Learning from mutations in a nanobody

The target is a dinitrogenase iron-molybdenum cofactor biosynthesis domain-containing protein from Ruminiclostridium.

Target sequence: MGQRVAVASSDGVNIDLHFARASSFYIYDINEDGFEYIENRKQRAANKHDEDGFAGTLKLIEDCRSIIVGQIGMGALSFVNKKGFRVFEAPYSVSEVLKKFVEKNILKEG

Starting nanobody, numbered sequentially along the chain: QVQLVESGGGLVQAGGSLRLSCAASGFTFEFQAMYWYRQAPGKEREWVAAISASGDRTEYADSVKGRFTISRDNAKNTVYLQMNSLKPEDTAVYYCYVYLRRMYWGQGTQVTVSA

Co-folded model of the target and the binder:
């Protein structure tokens, strides 16, 4: 029914983390009626901008096919897209972005 | 429906300039990085430039650095490629690209640079 999304955030309030260095993801389920917070997942920050570091991060959030980040480099974006993950760059309030996802049914785009 | 529509291609002499546009619709444009690719006859499609969702970061293939500039206008759902100091080697069909649930390509616009 809904889709699970990983939000790269240090505090759960703002989408403030770069994908390659993200140590914290807040997990939400989103559908046409709203969004529900699930949990916060943490890892040690990866200082590697290579495929091994990217793969480790994707394993942490493997049940999420959509990822919302503050920033992502083009190499990482290419890698994660090839793995079937959809990425949104939205360095704004978590609640405001998630509200827009619901209102515009953004996860059904494409 | 996701649509990417390129325009602005044409025939230009070496040393000249062209500005390509890509009008995007059917998705939330401001959340997505956008790309330009090109394909010369008999060659594989190659990456040219990329721009972040907000427009604050750009990257270029070495062959176009300093000559091409990618930009975007999120109010108009449009990404641009300003091509200066054009060379015959830049002759190609230029494509706008976005990844959503899969790869989406525009129809392409032909750029031909004559000696």
């Amino acid at each position: 029914m809904g889709q699970r999304v990983a939000v790269a955030s240090s505090d759960g309030v703002n989408i403030d983390l770069h994908f390659a260095r993200a140590s914290s993801f807040y997990i939400y389920d989103i559908n046409e009626d709203g969004f529900e917070y699930i949990e916060n997942r943490k890892q040690r920050a990866a200082n590697k901008h290579d495929e091994d570091g990217f793969a480790g991060t994707l394993k942490l959030i493997e049940d999420c096919r959509s990822i919302i980040v503050g920033q992502i480099g083009m190499g990482a974006l290419s890698f994660v897209n090839k793995k079937g993950f959809r990425v949104f760059e939205a360095p704004y309030s978590v609640s405001e972005v998630l509200k827009k996802f619901v209102e515009k049914n953004i996860l059904k785009e494409g | 429906q996701v649509q990417l529509v390129e325009s602005g291609g044409g025939l230009v002499q070496a040393g000249g300039s062209l500005r390509l546009s890509c009008a995007a619709s059917g998705f939330t444009f401001e959340f997505q990085a956008m790309y330009w690719y090109r394909q010369a006859p008999g060659k594989e499609r190659e990456w040219v430039a990329a721009i972040s969702a907000s427009g604050d970061r750009t990257e270029y293939a070495d062959s176009v650095k300093g000559r091409f500039t990618i930009s975007r206008d999120n109010a108009k759902n449009t990404v641009y490629l300003q091509m200066n100091s054009l060379k015959p080697e830049d002759t190609a069909v230029y494509y706008c690209y976005v990844y959503l649930r899969r790869m989406y390509w525009g129809q392409g616009t032909q750029v031909t640079v004559s000696a």

All structures and binding effects here are computational predictions, not experimental measurements.

Would a variant with L100Y and R101N, both in CDR3, be a stronger or a weaker candidate than the starting nanobody, our first template?

Result: Much weaker, the prediction suggests. Tyr100 trades leucine's contact with target Gly110 for hydrogen bonds to target Arg86 and the Ile106 backbone. Asn101 removes a positive charge beside Arg86 but only grazes the target. Meanwhile, binder Phe27, Thr28 and Tyr104 lose contacts with the target's tail, Glu109 and Gly110, which may outweigh the new bonds.

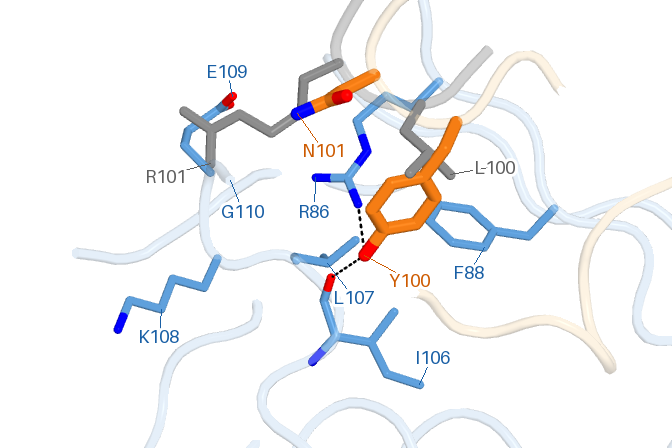
R101N and L100Y near target Arg86, Ile106 and Gly110, with old side chains gray, new ones orange and target residues blue. Each close-up shows one of several predicted models, with close polar atoms joined by dashes; only those that persist from model to model count as bonds in the text.

What does Q32L, in CDR1, do to complex formation?

Result: Complex formation is predicted to be favoured. Gln32 only brushes target Val87 and Phe88, whereas leucine rests against the Phe88 ring. This hydrophobic contact plausibly explains the gain, although binder Phe31 loses touch with target Tyr92. The template now carries Q32L.

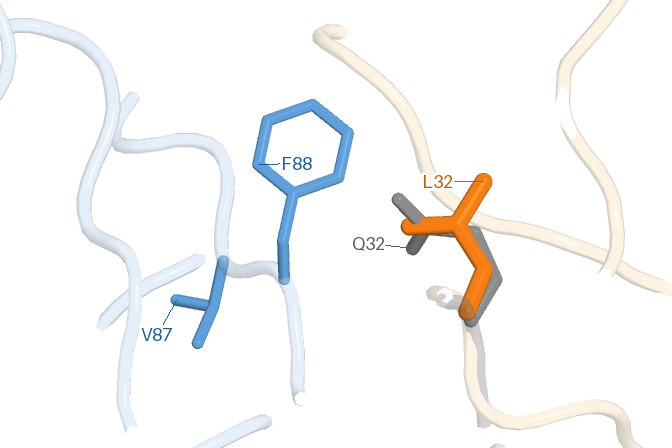
Q32L beside target Val87 and Phe88.

Are T28I in CDR1, D56N in CDR2 and L100F in CDR3 together an upgrade for binding?

Result: No, they are a large predicted downgrade. The variant cannot be placed reliably on the target. In the template, Thr28 touches target Ile106 and hydrogen-bonds to Glu109, Leu100 meets Gly110, and Asp56 has no stable contact. Isoleucine lacks threonine's hydroxyl, but no one mutation can be blamed.

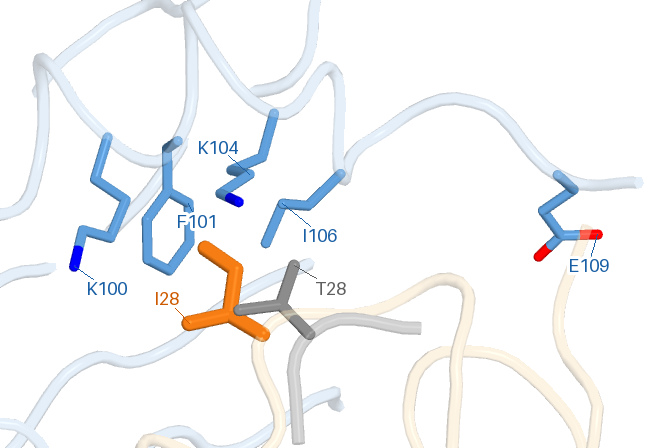
T28I near target Ile106 and Glu109.

In which direction do F27H in CDR1 and Y104E in CDR3 push binding?

Result: Sharply downward, by prediction. His27 keeps phenylalanine's contact with target Glu109, adds a backbone hydrogen bond to it and reaches target Lys104. Binder Glu104, however, gives up tyrosine's contact with Gly110, perhaps repelled by the acidic tail. Binder Thr28 and Tyr99 also lose hydrogen bonds, to Glu109 and the Asn81 backbone respectively.

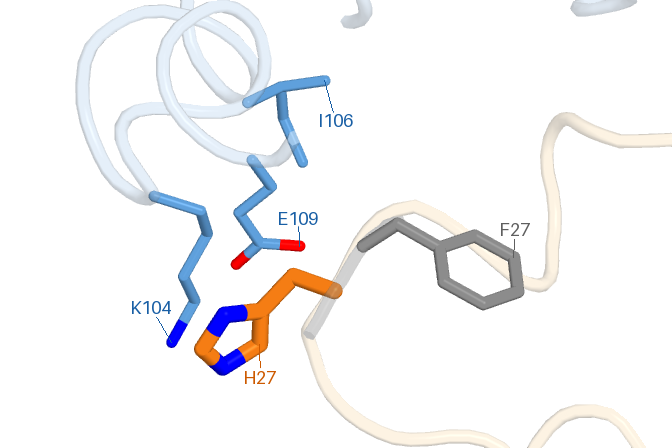
F27H near target Lys104 and Glu109, with the old binder laid onto the new pose.

Can F31S, in CDR1, be regarded as beneficial for engaging the target?

Result: No, it is predicted to be highly detrimental. Phe31 nestles among target Phe88, Ala90, Lys100, Phe101 and Ile106, while its backbone hydrogen-bonds to that of Glu89. With serine, no dependable binding arrangement emerges. A small polar side chain presumably leaves this largely hydrophobic pocket empty.

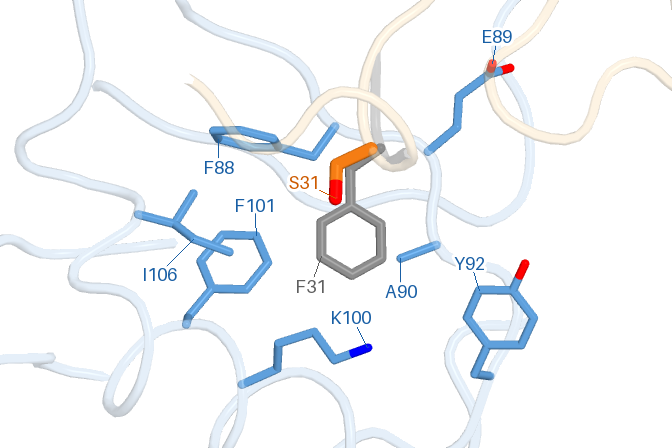
F31S near target Phe88, Ala90 and Phe101, with the variant laid onto the earlier design's pose.

Would T28V and F31N in CDR1, with S52T in CDR2, make a stronger or a weaker candidate?

Result: Far weaker, it seems, and the predicted placement is again uncertain. Valine removes the Thr28 hydroxyl near target Glu109, and asparagine replaces the pocket-filling ring with an amide. Ser52 only skims target Glu89 in the template. Losing Phe31 could suffice, given F31S, but these mutations are not separated.

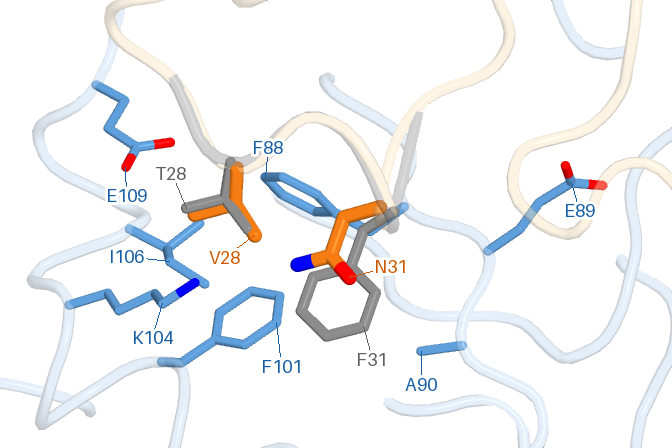
F31N and T28V near target Phe88, Phe101 and Glu109, with the variant laid onto the earlier design's pose.

How does R101S, in CDR3, affect complex formation?

Result: Complex formation is predicted to be disfavoured. Serine keeps arginine's contact with target Arg86 without the like charge, and hydrogen-bonds to target Glu109. Binder Leu100 and Phe31 also gain contacts. Yet binder Phe27 and Thr28 lose their hold on Glu109, so the tail changes partners, apparently at a net cost.

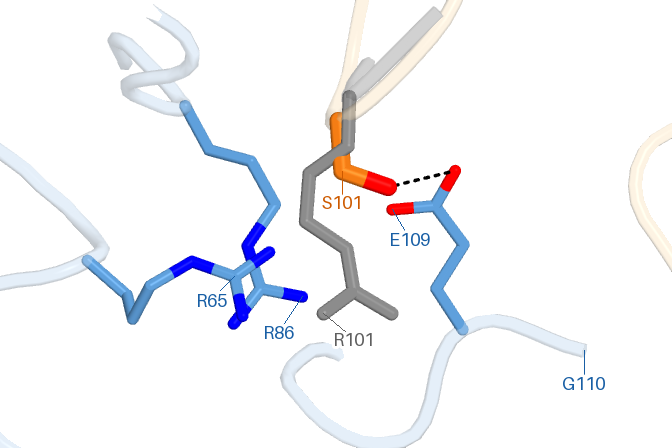
R101S near target Arg86 and Glu109.

Is F31V, in CDR1, an upgrade over the template?

Result: No, it is modelled as a major downgrade. Valine preserves the backbone hydrogen bond to target Glu89 and still touches Phe88, but no longer reaches Ala90, Lys100, Phe101 or Ile106. Being hydrophobic is apparently not enough; the pocket also needs bulk.

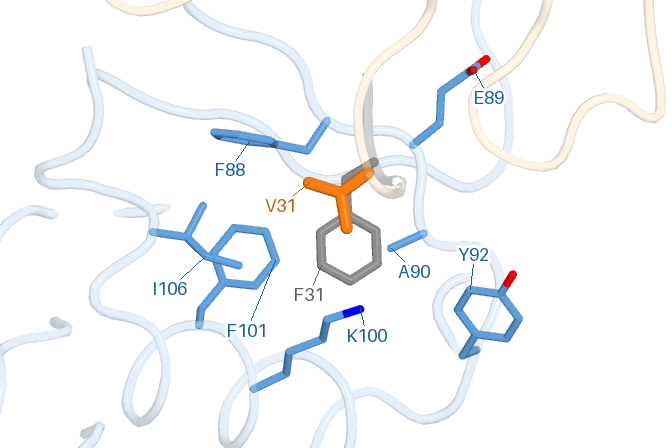
F31V near target Phe88, Glu89 and Phe101.

Which way do F27V, D56S and L100Q, one in each CDR, push binding?

Result: Steeply downward in the prediction, with no trustworthy placement of the binder. In the template, Phe27 and Leu100 lie against target Glu109 and Gly110, while Asp56 has no lasting partner. Shrinking the first and making the second polar may loosen the tail, though the cause remains unresolved.

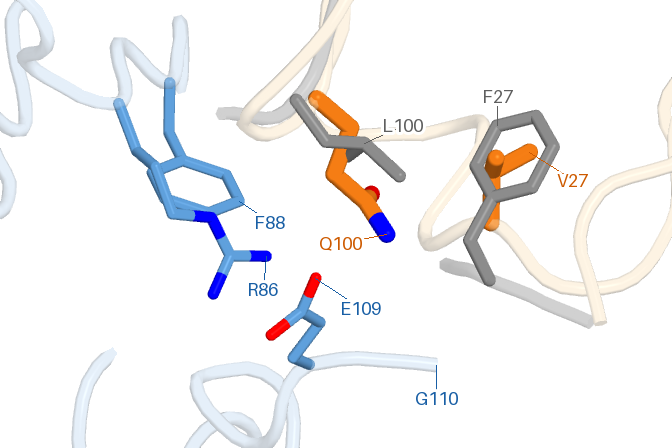
L100Q and F27V near target Arg86, Glu109 and Gly110.

Can G26A in CDR1, with L100E and R101Y in CDR3, be considered beneficial?

Result: No, the combination is predicted to be very detrimental. Glu100 exchanges leucine's Gly110 contact for a salt bridge to target Arg86. Tyr101 stays against Arg86 and hydrogen-bonds to the Gly110 backbone. But Ala26 loses glycine's faint contact with target Glu109, and binder Phe27 and Thr28 release it too. An attractive charge pair does not guarantee a better interface.

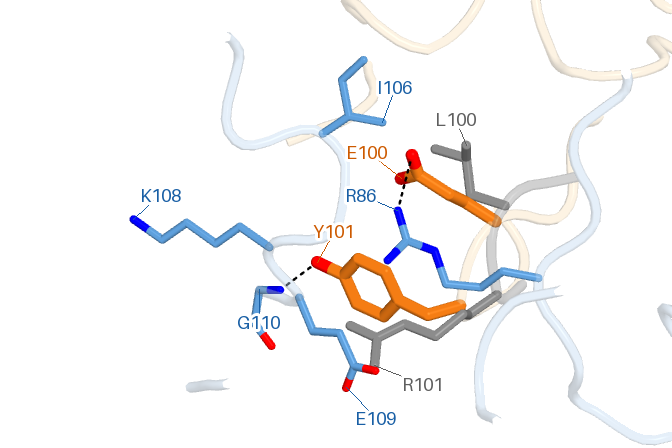
R101Y and L100E near target Arg86 and Gly110.

Would A33W in CDR1 with R101S in CDR3 be a stronger or a weaker candidate?

Result: Stronger, according to the prediction. Ala33 hardly reaches target Leu77 and Glu89. Tryptophan lies against both and Met74, and hydrogen-bonds to Glu89 and the Ile72 backbone. Ser101 again takes over the Glu109 hydrogen bonds from binder Thr28. Since R101S alone fares worse on the same template, the gain likely comes from Trp33 filling unused space. Both mutations join the template.

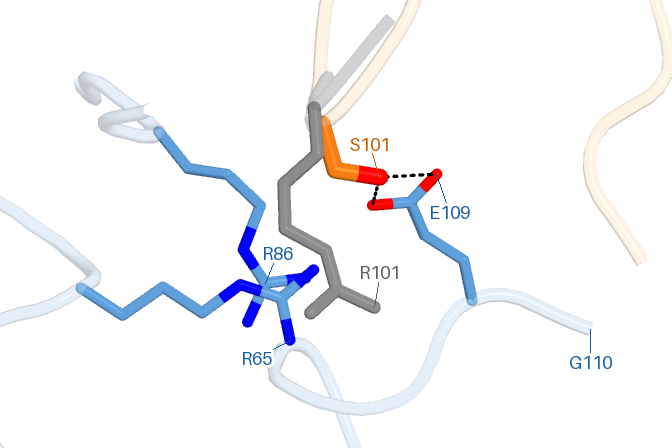
R101S near target Arg86 and Glu109.

What does Y99L, in CDR3, mean for complex formation?

Result: The complex is predicted to be less favoured. Tyr99 touches target Asn81, in a helix, and hydrogen-bonds to its backbone. Leucine keeps the contact but loses the bond, suggesting that tyrosine's hydroxyl or the reach of its ring matters.

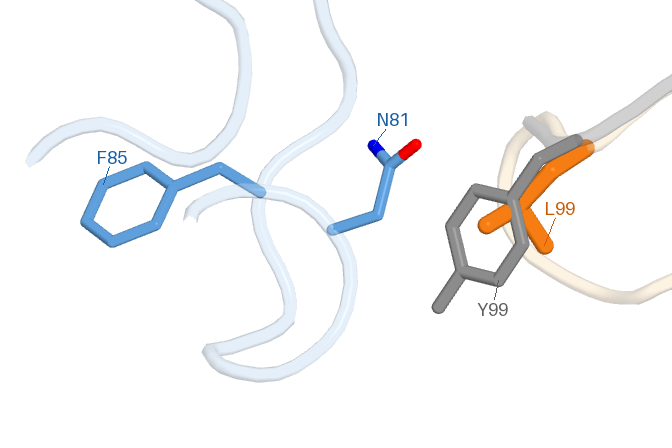
Y99L beside target Asn81 and Phe85.

Are T28Y and L32G in CDR1, with Y104Q in CDR3, an upgrade?

Result: No, they are a steep predicted downgrade. Tyr28 keeps threonine's contact with target Ile106 and adds target Lys100 and Lys104. However, Gly32 abandons Phe88, binder Gln104 loses tyrosine's hold on Glu109, and Tyr99 loses its bond to Asn81. Glycine may also make CDR1 too flexible beside Phe31.

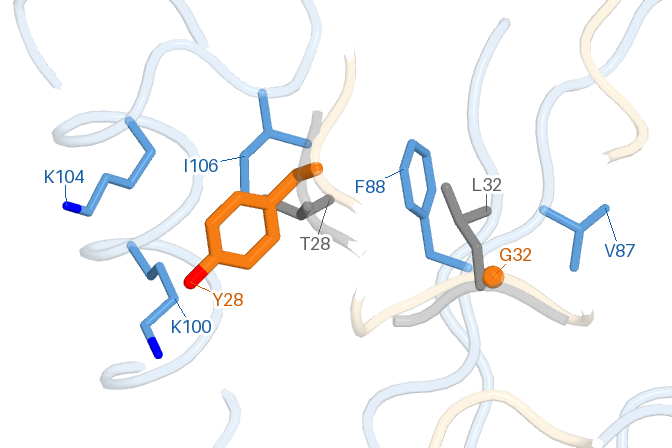
T28Y and L32G near target Phe88, Lys104 and Ile106.

In which direction do L32T in CDR1, S52Y in CDR2 and Y99F in CDR3 move binding?

Result: Far downward, the model suggests. Thr32 loses leucine's contact with target Phe88, and Phe99 touches Asn81 without tyrosine's hydrogen bond. Tyr52 only grazes target Gln71 to Gly73 and Glu89, while binder Trp33 loses its hydrogen bonds there, possibly through crowding. Binder Phe27 and Thr28 regain Glu109, apparently without compensating.

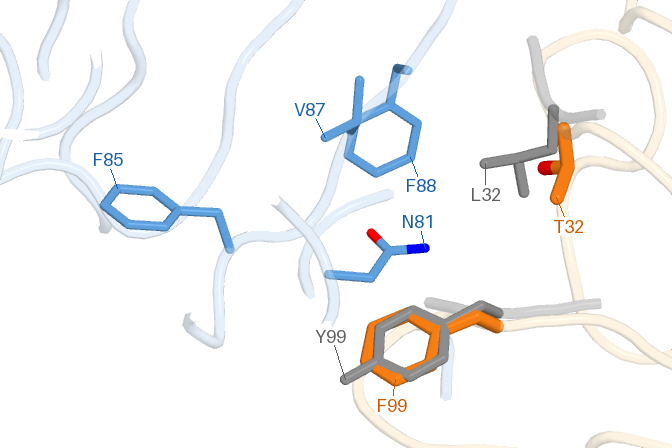
Y99F and L32T near target Asn81 and Phe88.

Can F31L and Y35R in CDR1, with R102P in CDR3, be regarded as beneficial?

Result: No, they are expected to be detrimental. Leu31 retains target Phe88, Ala90 and Phe101 but misses Tyr92, Val97 and Lys100, again suggesting an underfilled pocket. Arg35 keeps tyrosine's Met74 contact, reaches Leu77 and hydrogen-bonds to Asn81. Pro102 meets Gly110 where arginine skimmed Glu109, and binder Leu100 and Ser101 let go of Glu109. Each mutation's share is unknown.

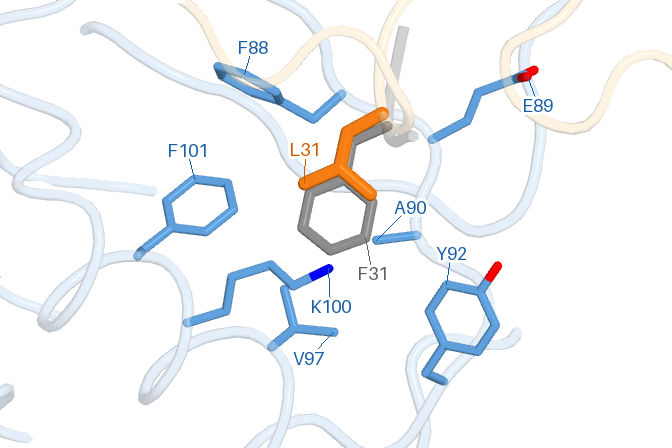
F31L near target Phe88, Tyr92, Val97 and Phe101.

Would L32Q in CDR1, with S54L and D56T in CDR2, give a stronger or a weaker candidate?

Result: Stronger, the prediction indicates. The restored Gln32 trades leucine's Phe88 contact for a hydrogen bond to the target's Val87 backbone. Leu54 settles against target Pro91, a nonpolar surface that serine left unused, while Thr56 drops aspartate's faint contact with Gln71. Target Glu109 returns from binder Ser101 to Thr28. No single mutation can take the credit, and all three enter the template.

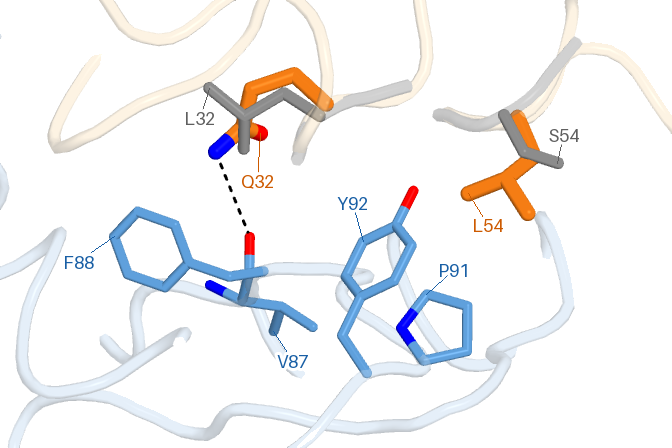
L32Q and S54L near target Val87, Phe88 and Pro91.

How does Y104N, in CDR3, change complex formation?

Result: It is predicted to leave complex formation about the same, so the template stays. Tyr104 touches target Gly110 and hydrogen-bonds to its backbone, whereas asparagine makes no lasting contact. Contacts with the very end of a chain may be worth little.

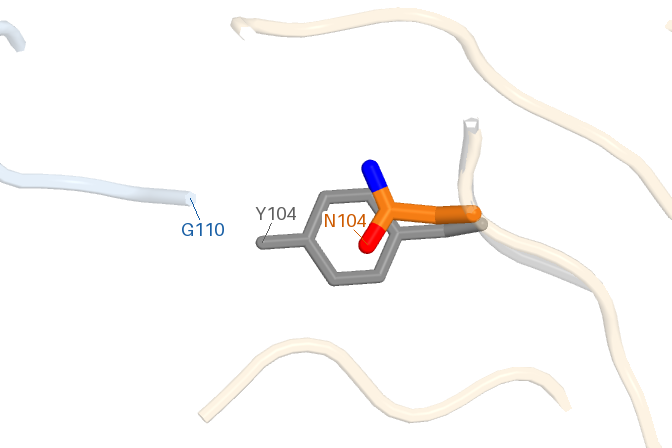
Y104N near target Gly110.

The best design overall carries A33W, S54L, D56T and R101S, with Gln32 back as it began. It is predicted to bind far better than the starting nanobody, with a confidently modelled interface.

Final sequence: QVQLVESGGGLVQAGGSLRLSCAASGFTFEFQWMYWYRQAPGKEREWVAAISALGTRTEYADSVKGRFTISRDNAKNTVYLQMNSLKPEDTAVYYCYVYLSRMYWGQGTQVTVSA

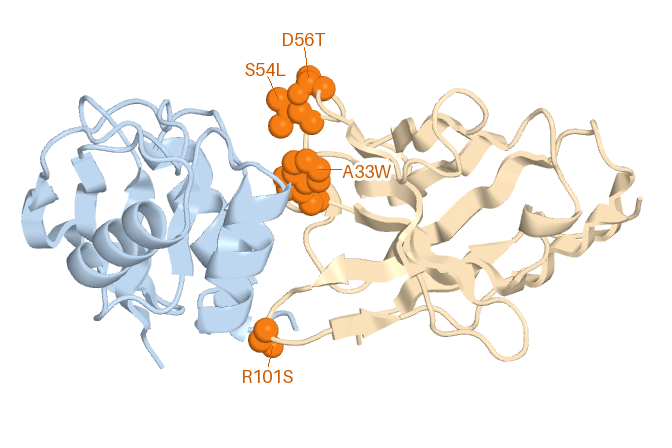
The final complex, with the target pale blue, the binder pale orange and side chains that differ from the start as orange spheres.

What does this target want? Above all, the predictions favour a large aromatic residue at binder position 31, filling the pocket around target Phe88, Ala90 and Phe101 while its backbone bonds to Glu89. They also favour tryptophan at 33, covering target Met74 and Leu77 with hydrogen bonds nearby, and tyrosine at 99, reaching the Asn81 backbone. Position 32 can take leucine against Phe88 or glutamine bonded to Val87, depending on its surroundings. Leucine at 54, against Pro91, belongs to a favoured combination but is not tested alone.

Near the target's tail, the predictions support keeping binder Phe27, Thr28 and Leu100, although these are changed only in combinations. Serine at 101 is favoured only alongside Trp33, and Tyr104 can give way to asparagine in the final design. They argue against shrinking position 31, removing the hydroxyl at 99, and pursuing polar contacts with target Arg86 at the expense of the existing fit.